A nanobody against a YdhG-like protein from Cytophagales

The starting design was a nanobody that sat against a largely helical face of a YdhG-like domain-containing protein from Cytophagales, making much of its contact through CDR2. All the structures and binding outcomes we will look at were predicted by computer, not measured. Residues are numbered sequentially along each chain.

The target, possibly a single domain of the protein: MTVRTFIADQPSPQREIMTILRSWILDLGQHIQEKISAKIPYFYFYGPLCYLHAQRDGVDLGFTKGYELTDEEKLLESRGRKHVKTITFFSVTQLEEQEESLRHILNEAAILNEYRFRQQQKKKAK

The starting nanobody: DVQLQASGGGSVQAGGSLRLSCVASQNILDDYIMGWYRQVPGSQRERVALIYYEQTSYAGSVEGRFTISRDNAKNSIYLQMNNLKPEDSAVYYCRAINDREYWGQGTQVTVSS

Backbone model:
Amino acid sequence: MTVRTFIADQPSPQREIMTILRSWILDLGQHIQEKISAKIPYFYFYGPLCYLHAQRDGVDLGFTKGYELTDEEKLLESRGRKHVKTITFFSVTQLEEQEESLRHILNEAAILNEYRFRQQQKKKAK
Amino acid sequence: DVQLQASGGGSVQAGGSLRLSCVASQNILDDYIMGWYRQVPGSQRERVALIYYEQTSYAGSVEGRFTISRDNAKNSIYLQMNNLKPEDSAVYYCRAINDREYWGQGTQVTVSS
């Protein structure tokens, strides 16, 4: 199953929310990889970046290393987890109101993933 | 150690443009997350933009108006600032971040109405 097919099978509003979030995540660059993992869409850029998880009436956007993100507006919640942070969207309108802040969080997550990966590779080469 | 030299500040009218430059003392751009920060007197330094390889991030207040870029051959990063507003007036600093951090000297940007 592809991410695209998975999203197409979701009910509204989850389908529309996931479609928009997928578009914003893929806008980070041509090297973003997507696949279904643990029955949900995952996105990869130099390692795991984020995932989409359908809820009864909304969609979770989760960051696997959310604890490293600045998140100045405090949009992300740990929900009792040490590393993962999540925000839930219940409508397209809510999601679009937070587009600017979410794109900044996504960009920071991508920078940190690439930075950690390249630093690890430099240490191994020595 | 790493030395950073920022330049390109000045005075412009609102709606104008400026381009800031930051030159590193040696080829460090692939080893550091590079960035521009700014500070208004009495406030903390705030992040304006970050760059690492092809990835960039911007503060919401400058999105769509400012562009960070790098030229690895010149050991330099740049900040192209368009459609400047009085709220953009500040001292701008470049920063190099890894396990340590280095700051350049500030360059003043003043935007008048």

In CDR1, the binder's D31 formed a salt bridge with target K122, and I33 rested on target I111 and Y115. In CDR2, Y52 lay across target E114, Y115 and R118, Y53 leaned on R118, and Q55 touched F45 and I111. Farther along, the backbone of binder Y58 hydrogen-bonded to target H104, while framework residue R47 paired with target E108. Each trial changed the current lead, meaning the best design up to that point.

The first trial, Y53R/A59N in CDR2, left predicted binding essentially unchanged. The new arginine kept the tyrosine's contact with target R118 and reached E114 too, but it also put two positive charges close together, so gain and cost may have cancelled. N59 only grazed target E72.

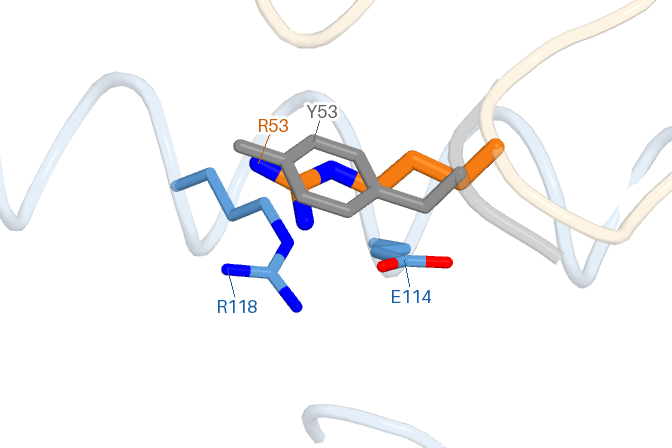
Y53R beside target E114 and R118, with the old side chain gray, the new one orange and target residues blue, as in all the close-ups. Dashes in these pictures mark polar contacts in a single prediction; the text goes by what most predictions agree on, which may be fewer bonds.

With Y52M/T56Y, computed binding went down sharply. The variant could not be placed reliably, so its new contacts were unknown. T56 had hardly engaged the target, whereas Y52 had covered target E114, Y115 and R118, a broad surface that a thin, flexible methionine might struggle to match.

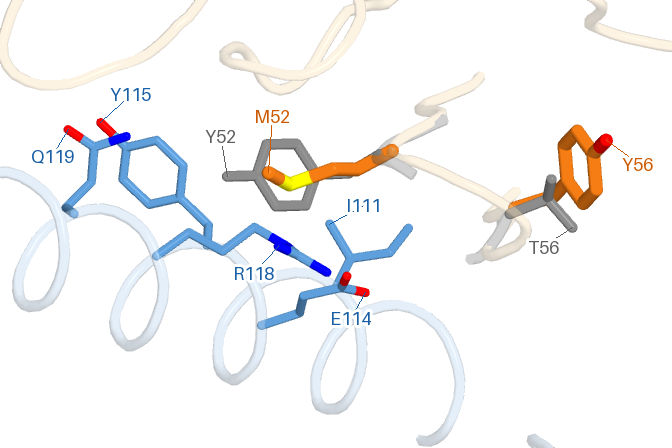
Y52M/T56Y near target I111, E114, Y115 and R118.

I33W/T56L was expected to reduce affinity greatly, and it gave no trustworthy pose. Binder I33 had nestled against target I111 and Y115. Tryptophan may have been too bulky there, though the leucine at 56 could also have contributed.

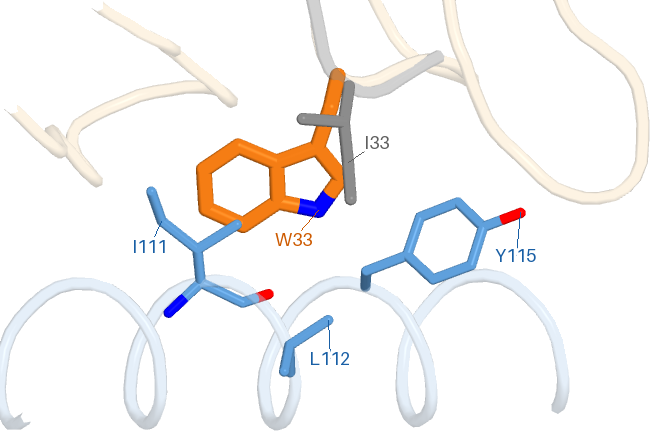
I33W, laid onto the earlier design's pose, with target I111, L112 and Y115.

Next came S57T/I97F, for which predicted binding was reduced. Binder S57 had rested on target N107, and I97 in CDR3 had only brushed Y115. Both changes added bulk, but with the pose uncertain, the contacts offered no explanation.

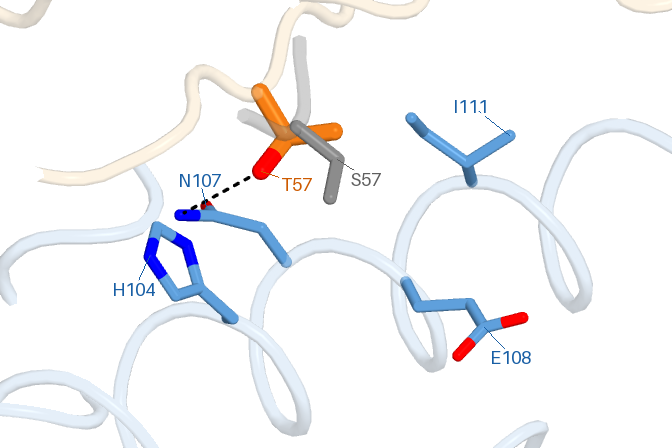
S57T among target H104, N107, E108 and I111.

I33V/Y52L sent computed binding far down, with no dependable placement. It shortened one side chain and took the ring from another, both of which had lain on target Y115. Thinner coverage of that tyrosine was a plausible cause.

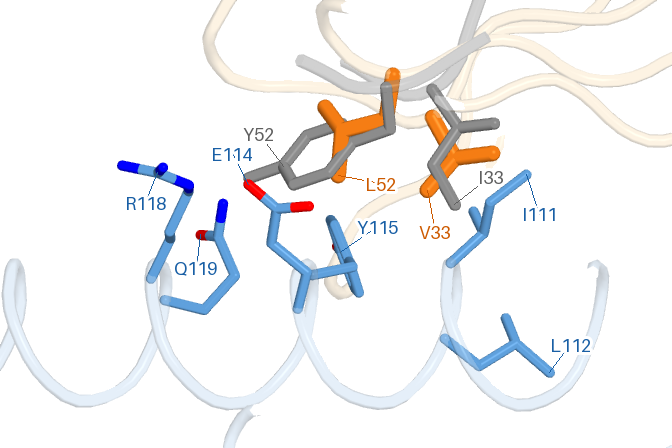
I33V/Y52L facing target I111, E114, Y115 and R118.

Predicted binding was about the same after Y53Q/S57L. Glutamine lay against target E114 and R118, and leucine extended the serine's contact from N107 to H104 and E108. Position 57 evidently had room for a larger residue, although the wider contact brought no net gain and the starting design stayed in the lead.

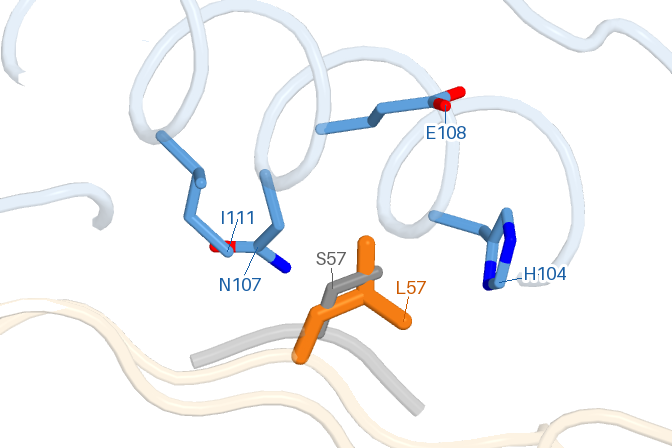
S57L alongside target H104, N107, E108 and I111.

The seventh trial, L50M/Y58F in CDR2, was expected to reduce affinity. L50 had sat just within reach of target I111. Y58 had bonded to H104 through its backbone, which phenylalanine retains, so the old contacts did not account for the loss, and the new pose was too uncertain to read.

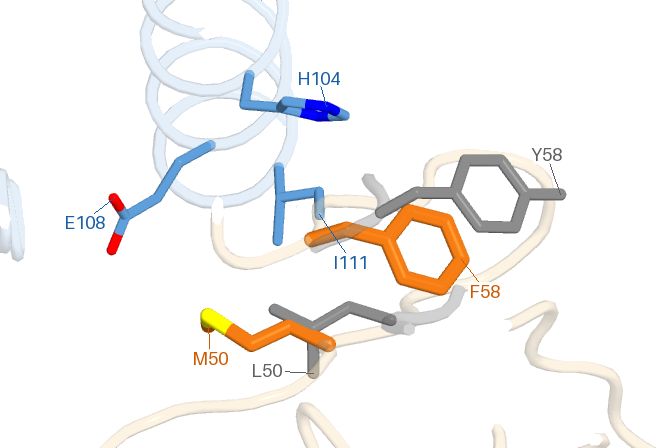
L50M/Y58F near target H104, E108 and I111.

For Y52F/N98W, predicted binding was heavily reduced, and no reliable complex emerged. Position 52 kept its ring but lost its hydroxyl, while a large tryptophan replaced the CDR3 asparagine that had touched target Y115. Either the missing polar group or crowding could have been responsible.

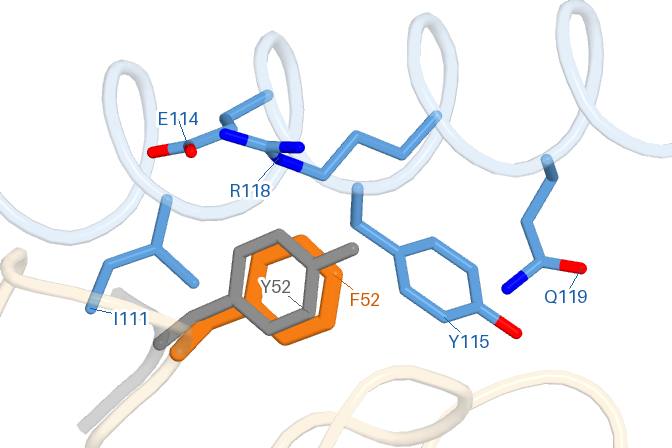
Y52F with target E114, Y115, R118 and Q119.

Q55K/T56Y left computed binding roughly level. The lysine kept the glutamine's contacts with target F45 and I111, added A110, and hydrogen-bonded to the backbone of L28. Y56 merely skimmed the surface, and contacts elsewhere were traded without net benefit. Since T56Y was tolerated here, Y52M became the likelier cause of the drop in trial 2.

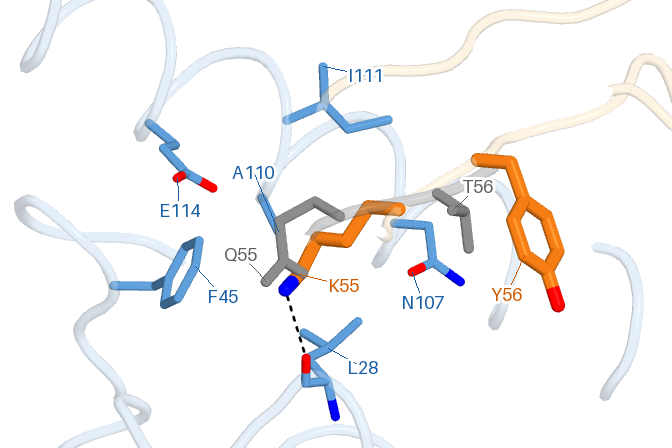
Q55K/T56Y with target L28, F45, N107, A110 and I111.

With Y53R/Q55R, computed binding went up substantially. Binder R55 lay along target F45, A110 and I111 and hydrogen-bonded to both the L28 backbone and N107. Arginine suits such a site, since its hydrocarbon stem can cover nonpolar residues while its tip donates hydrogen bonds in several directions. R53 stayed against target R118 despite their like charges, and binder Y52 gained contact with I111. Y53R had been part of a neutral pair earlier, which pointed toward R55, though neither change was tested alone. This design became the current lead.

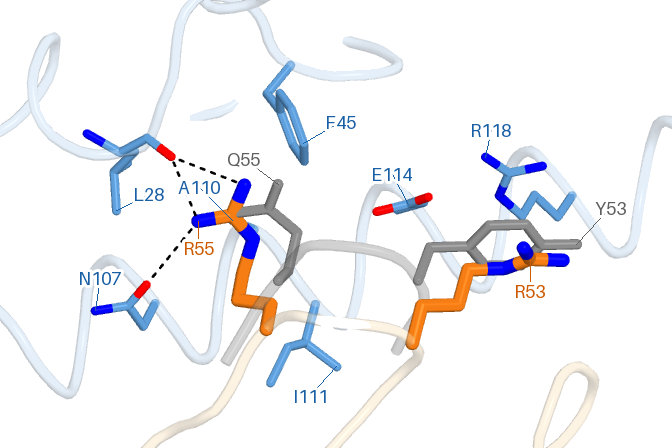
Y53R/Q55R with target L28, F45, N107, A110, I111 and R118.

From that lead, R55G/N98T was expected to reduce affinity severely. Glycine gave up the arginine's hydrogen bonds and nearly all its packing, leaving a faint touch on target I111. T98 also lost the backbone hydrogen bond that N98 had been making to target Y115.

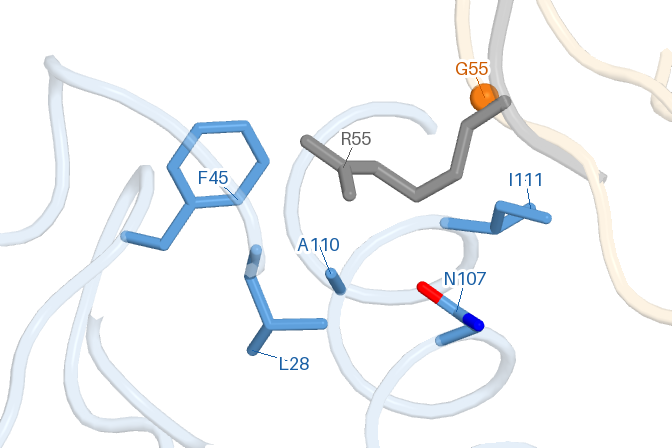
R55G opposite target L28, F45, N107, A110 and I111.

Predicted binding was much reduced by R55Q/N98D. D98 hydrogen-bonded to target Y115 and Q119, but the restored glutamine touched only I111. It seemed too short to bridge the site as arginine had, although the new charge at 98 may have added to the cost.

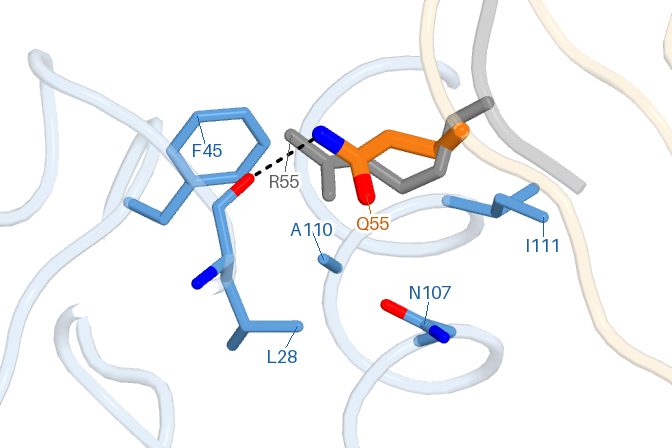
R55Q with target L28, F45, N107, A110 and I111.

Y52M/R55I brought a steep fall in computed binding and left the pose unresolved. It removed the ring spanning target I111, E114, Y115 and R118, and substituted at 55 a side chain unable to hydrogen-bond to L28 or N107. Two well-connected residues had gone at once.

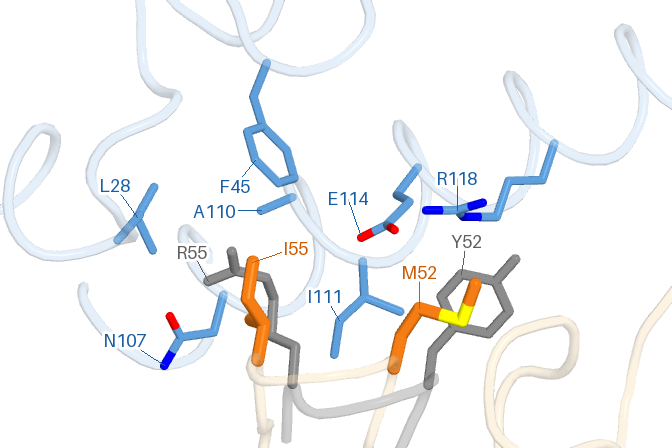
Y52M/R55I near target L28, F45, N107, I111, E114 and R118.

Predicted binding was improved by D31N/A59N. Neutralizing binder position 31 removed its salt bridge with target K122 but preserved its backbone hydrogen bond to Q119. N59, like the alanine, scarcely reached target E72. Neither contact explained the gain, though binder R47 recovered a salt bridge with target E108 that had lapsed in trial 10. Both changes were carried forward.

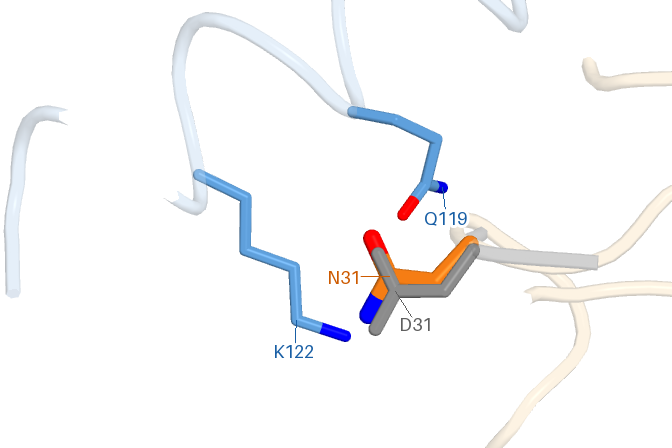
D31N beside target Q119 and K122.

N31D/L50I was expected to enhance affinity further. The returning aspartate restored the salt bridge with target K122, and position 50 shifted its contact from the charged E108 to I111, a more natural partner for a nonpolar side chain. Either could have helped. This became the current lead, with N59 retained.

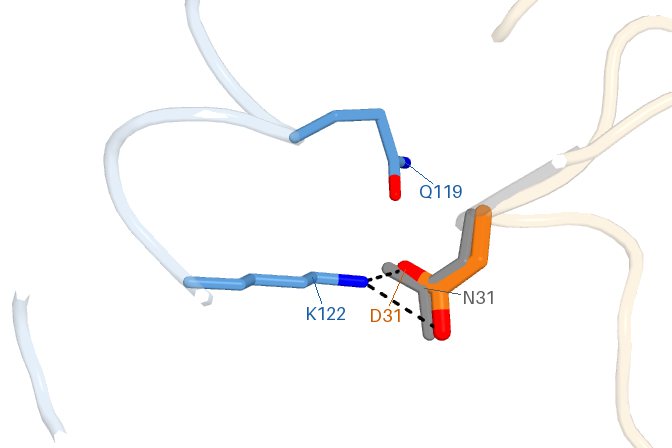
N31D with target Q119 and K122.

Computed binding went down with R53D/I97S. Aspartate replaced the like-charge pairing at target R118 with a salt bridge, but it now sat near the negative E114. With opposite charges side by side on the target, either sign at 53 met a repulsive neighbor. S97 remained marginal, while binder N98 lost a hydrogen bond to target Y115, so the cause was not clear-cut.

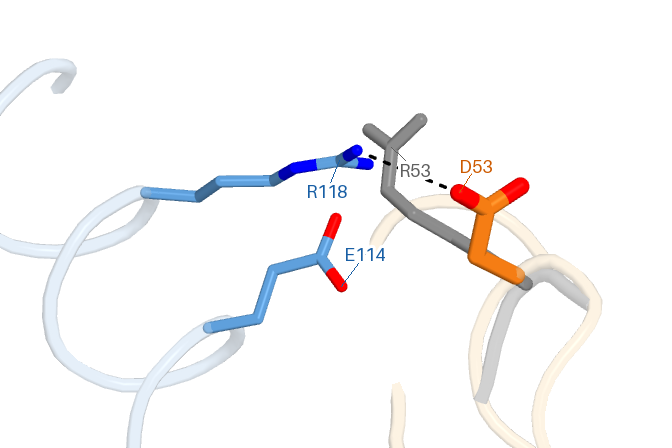
R53D near target E114 and R118.

After R53Y/N59H, predicted binding was reduced by a wide margin. The tyrosine still lay on target R118 and the histidine on E72, so the direct contacts said little. Elsewhere, binder R47 lost a salt bridge to E72, binder E46 came close to that same negative residue, and N98 lost its hydrogen bonds to Y115. The cost may have come from these indirect shifts.

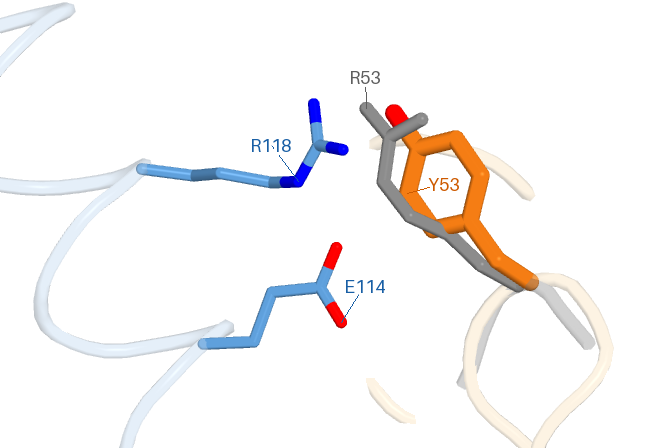
R53Y beside target E114 and R118.

I50R/Y58T was expected to reduce affinity considerably. R50 made a salt bridge with target E108 but gave up the nonpolar contact with I111. T58 kept the backbone hydrogen bond to H104 while losing the ring's packing against it, and binder R55 no longer packed on N107. The new charge pair apparently could not repay the lost packing.

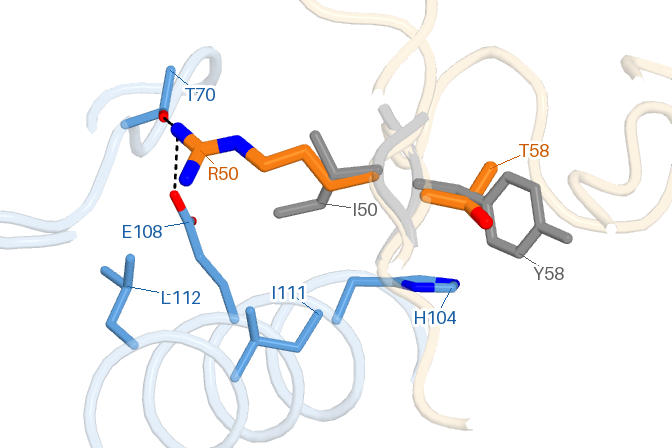
I50R/Y58T with target H104, E108 and I111.

The best design overall was the one from trial 15, which carried L50I/Y53R/Q55R/A59N relative to the start. Its interface was modelled with confidence, and its predicted binding was greatly improved.

The final nanobody: DVQLQASGGGSVQAGGSLRLSCVASQNILDDYIMGWYRQVPGSQRERVAIIYRERTSYNGSVEGRFTISRDNAKNSIYLQMNNLKPEDSAVYYCRAINDREYWGQGTQVTVSS

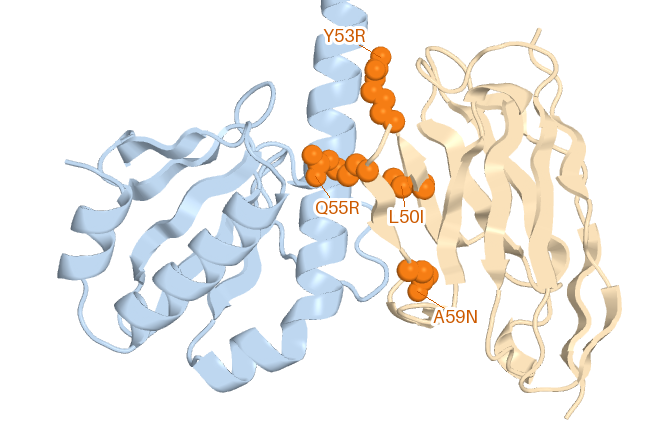
The whole final complex, with the target pale blue, the binder pale orange and side chains that differ from the start as orange spheres.

So what did this target want? Because changes came in pairs, the lessons for single positions are inferences. The predictions favored close coverage of the helix bearing target I111 and Y115, using isoleucine at binder positions 33 and 50 and tyrosine at 52. They favored arginine at 55, long enough to lie on target F45, A110 and I111 while hydrogen-bonding to the L28 backbone and N107. Lysine reached part of that site without a net gain. Around this center, the preferred design had D31 paired with target K122, R47 with E72 and E108, Y58 against H104, and N98 bonded to Y115. It also kept arginine at 53 and asparagine at 59, though their contacts did not show why.

The predictions argued against replacing Y52, resizing I33 or shortening R55, since every variant that did so fell sharply in computed binding. They also gave no support to trading packing for a salt bridge, as the new charge pairs at binder positions 50 and 53 both came with lower predicted affinity.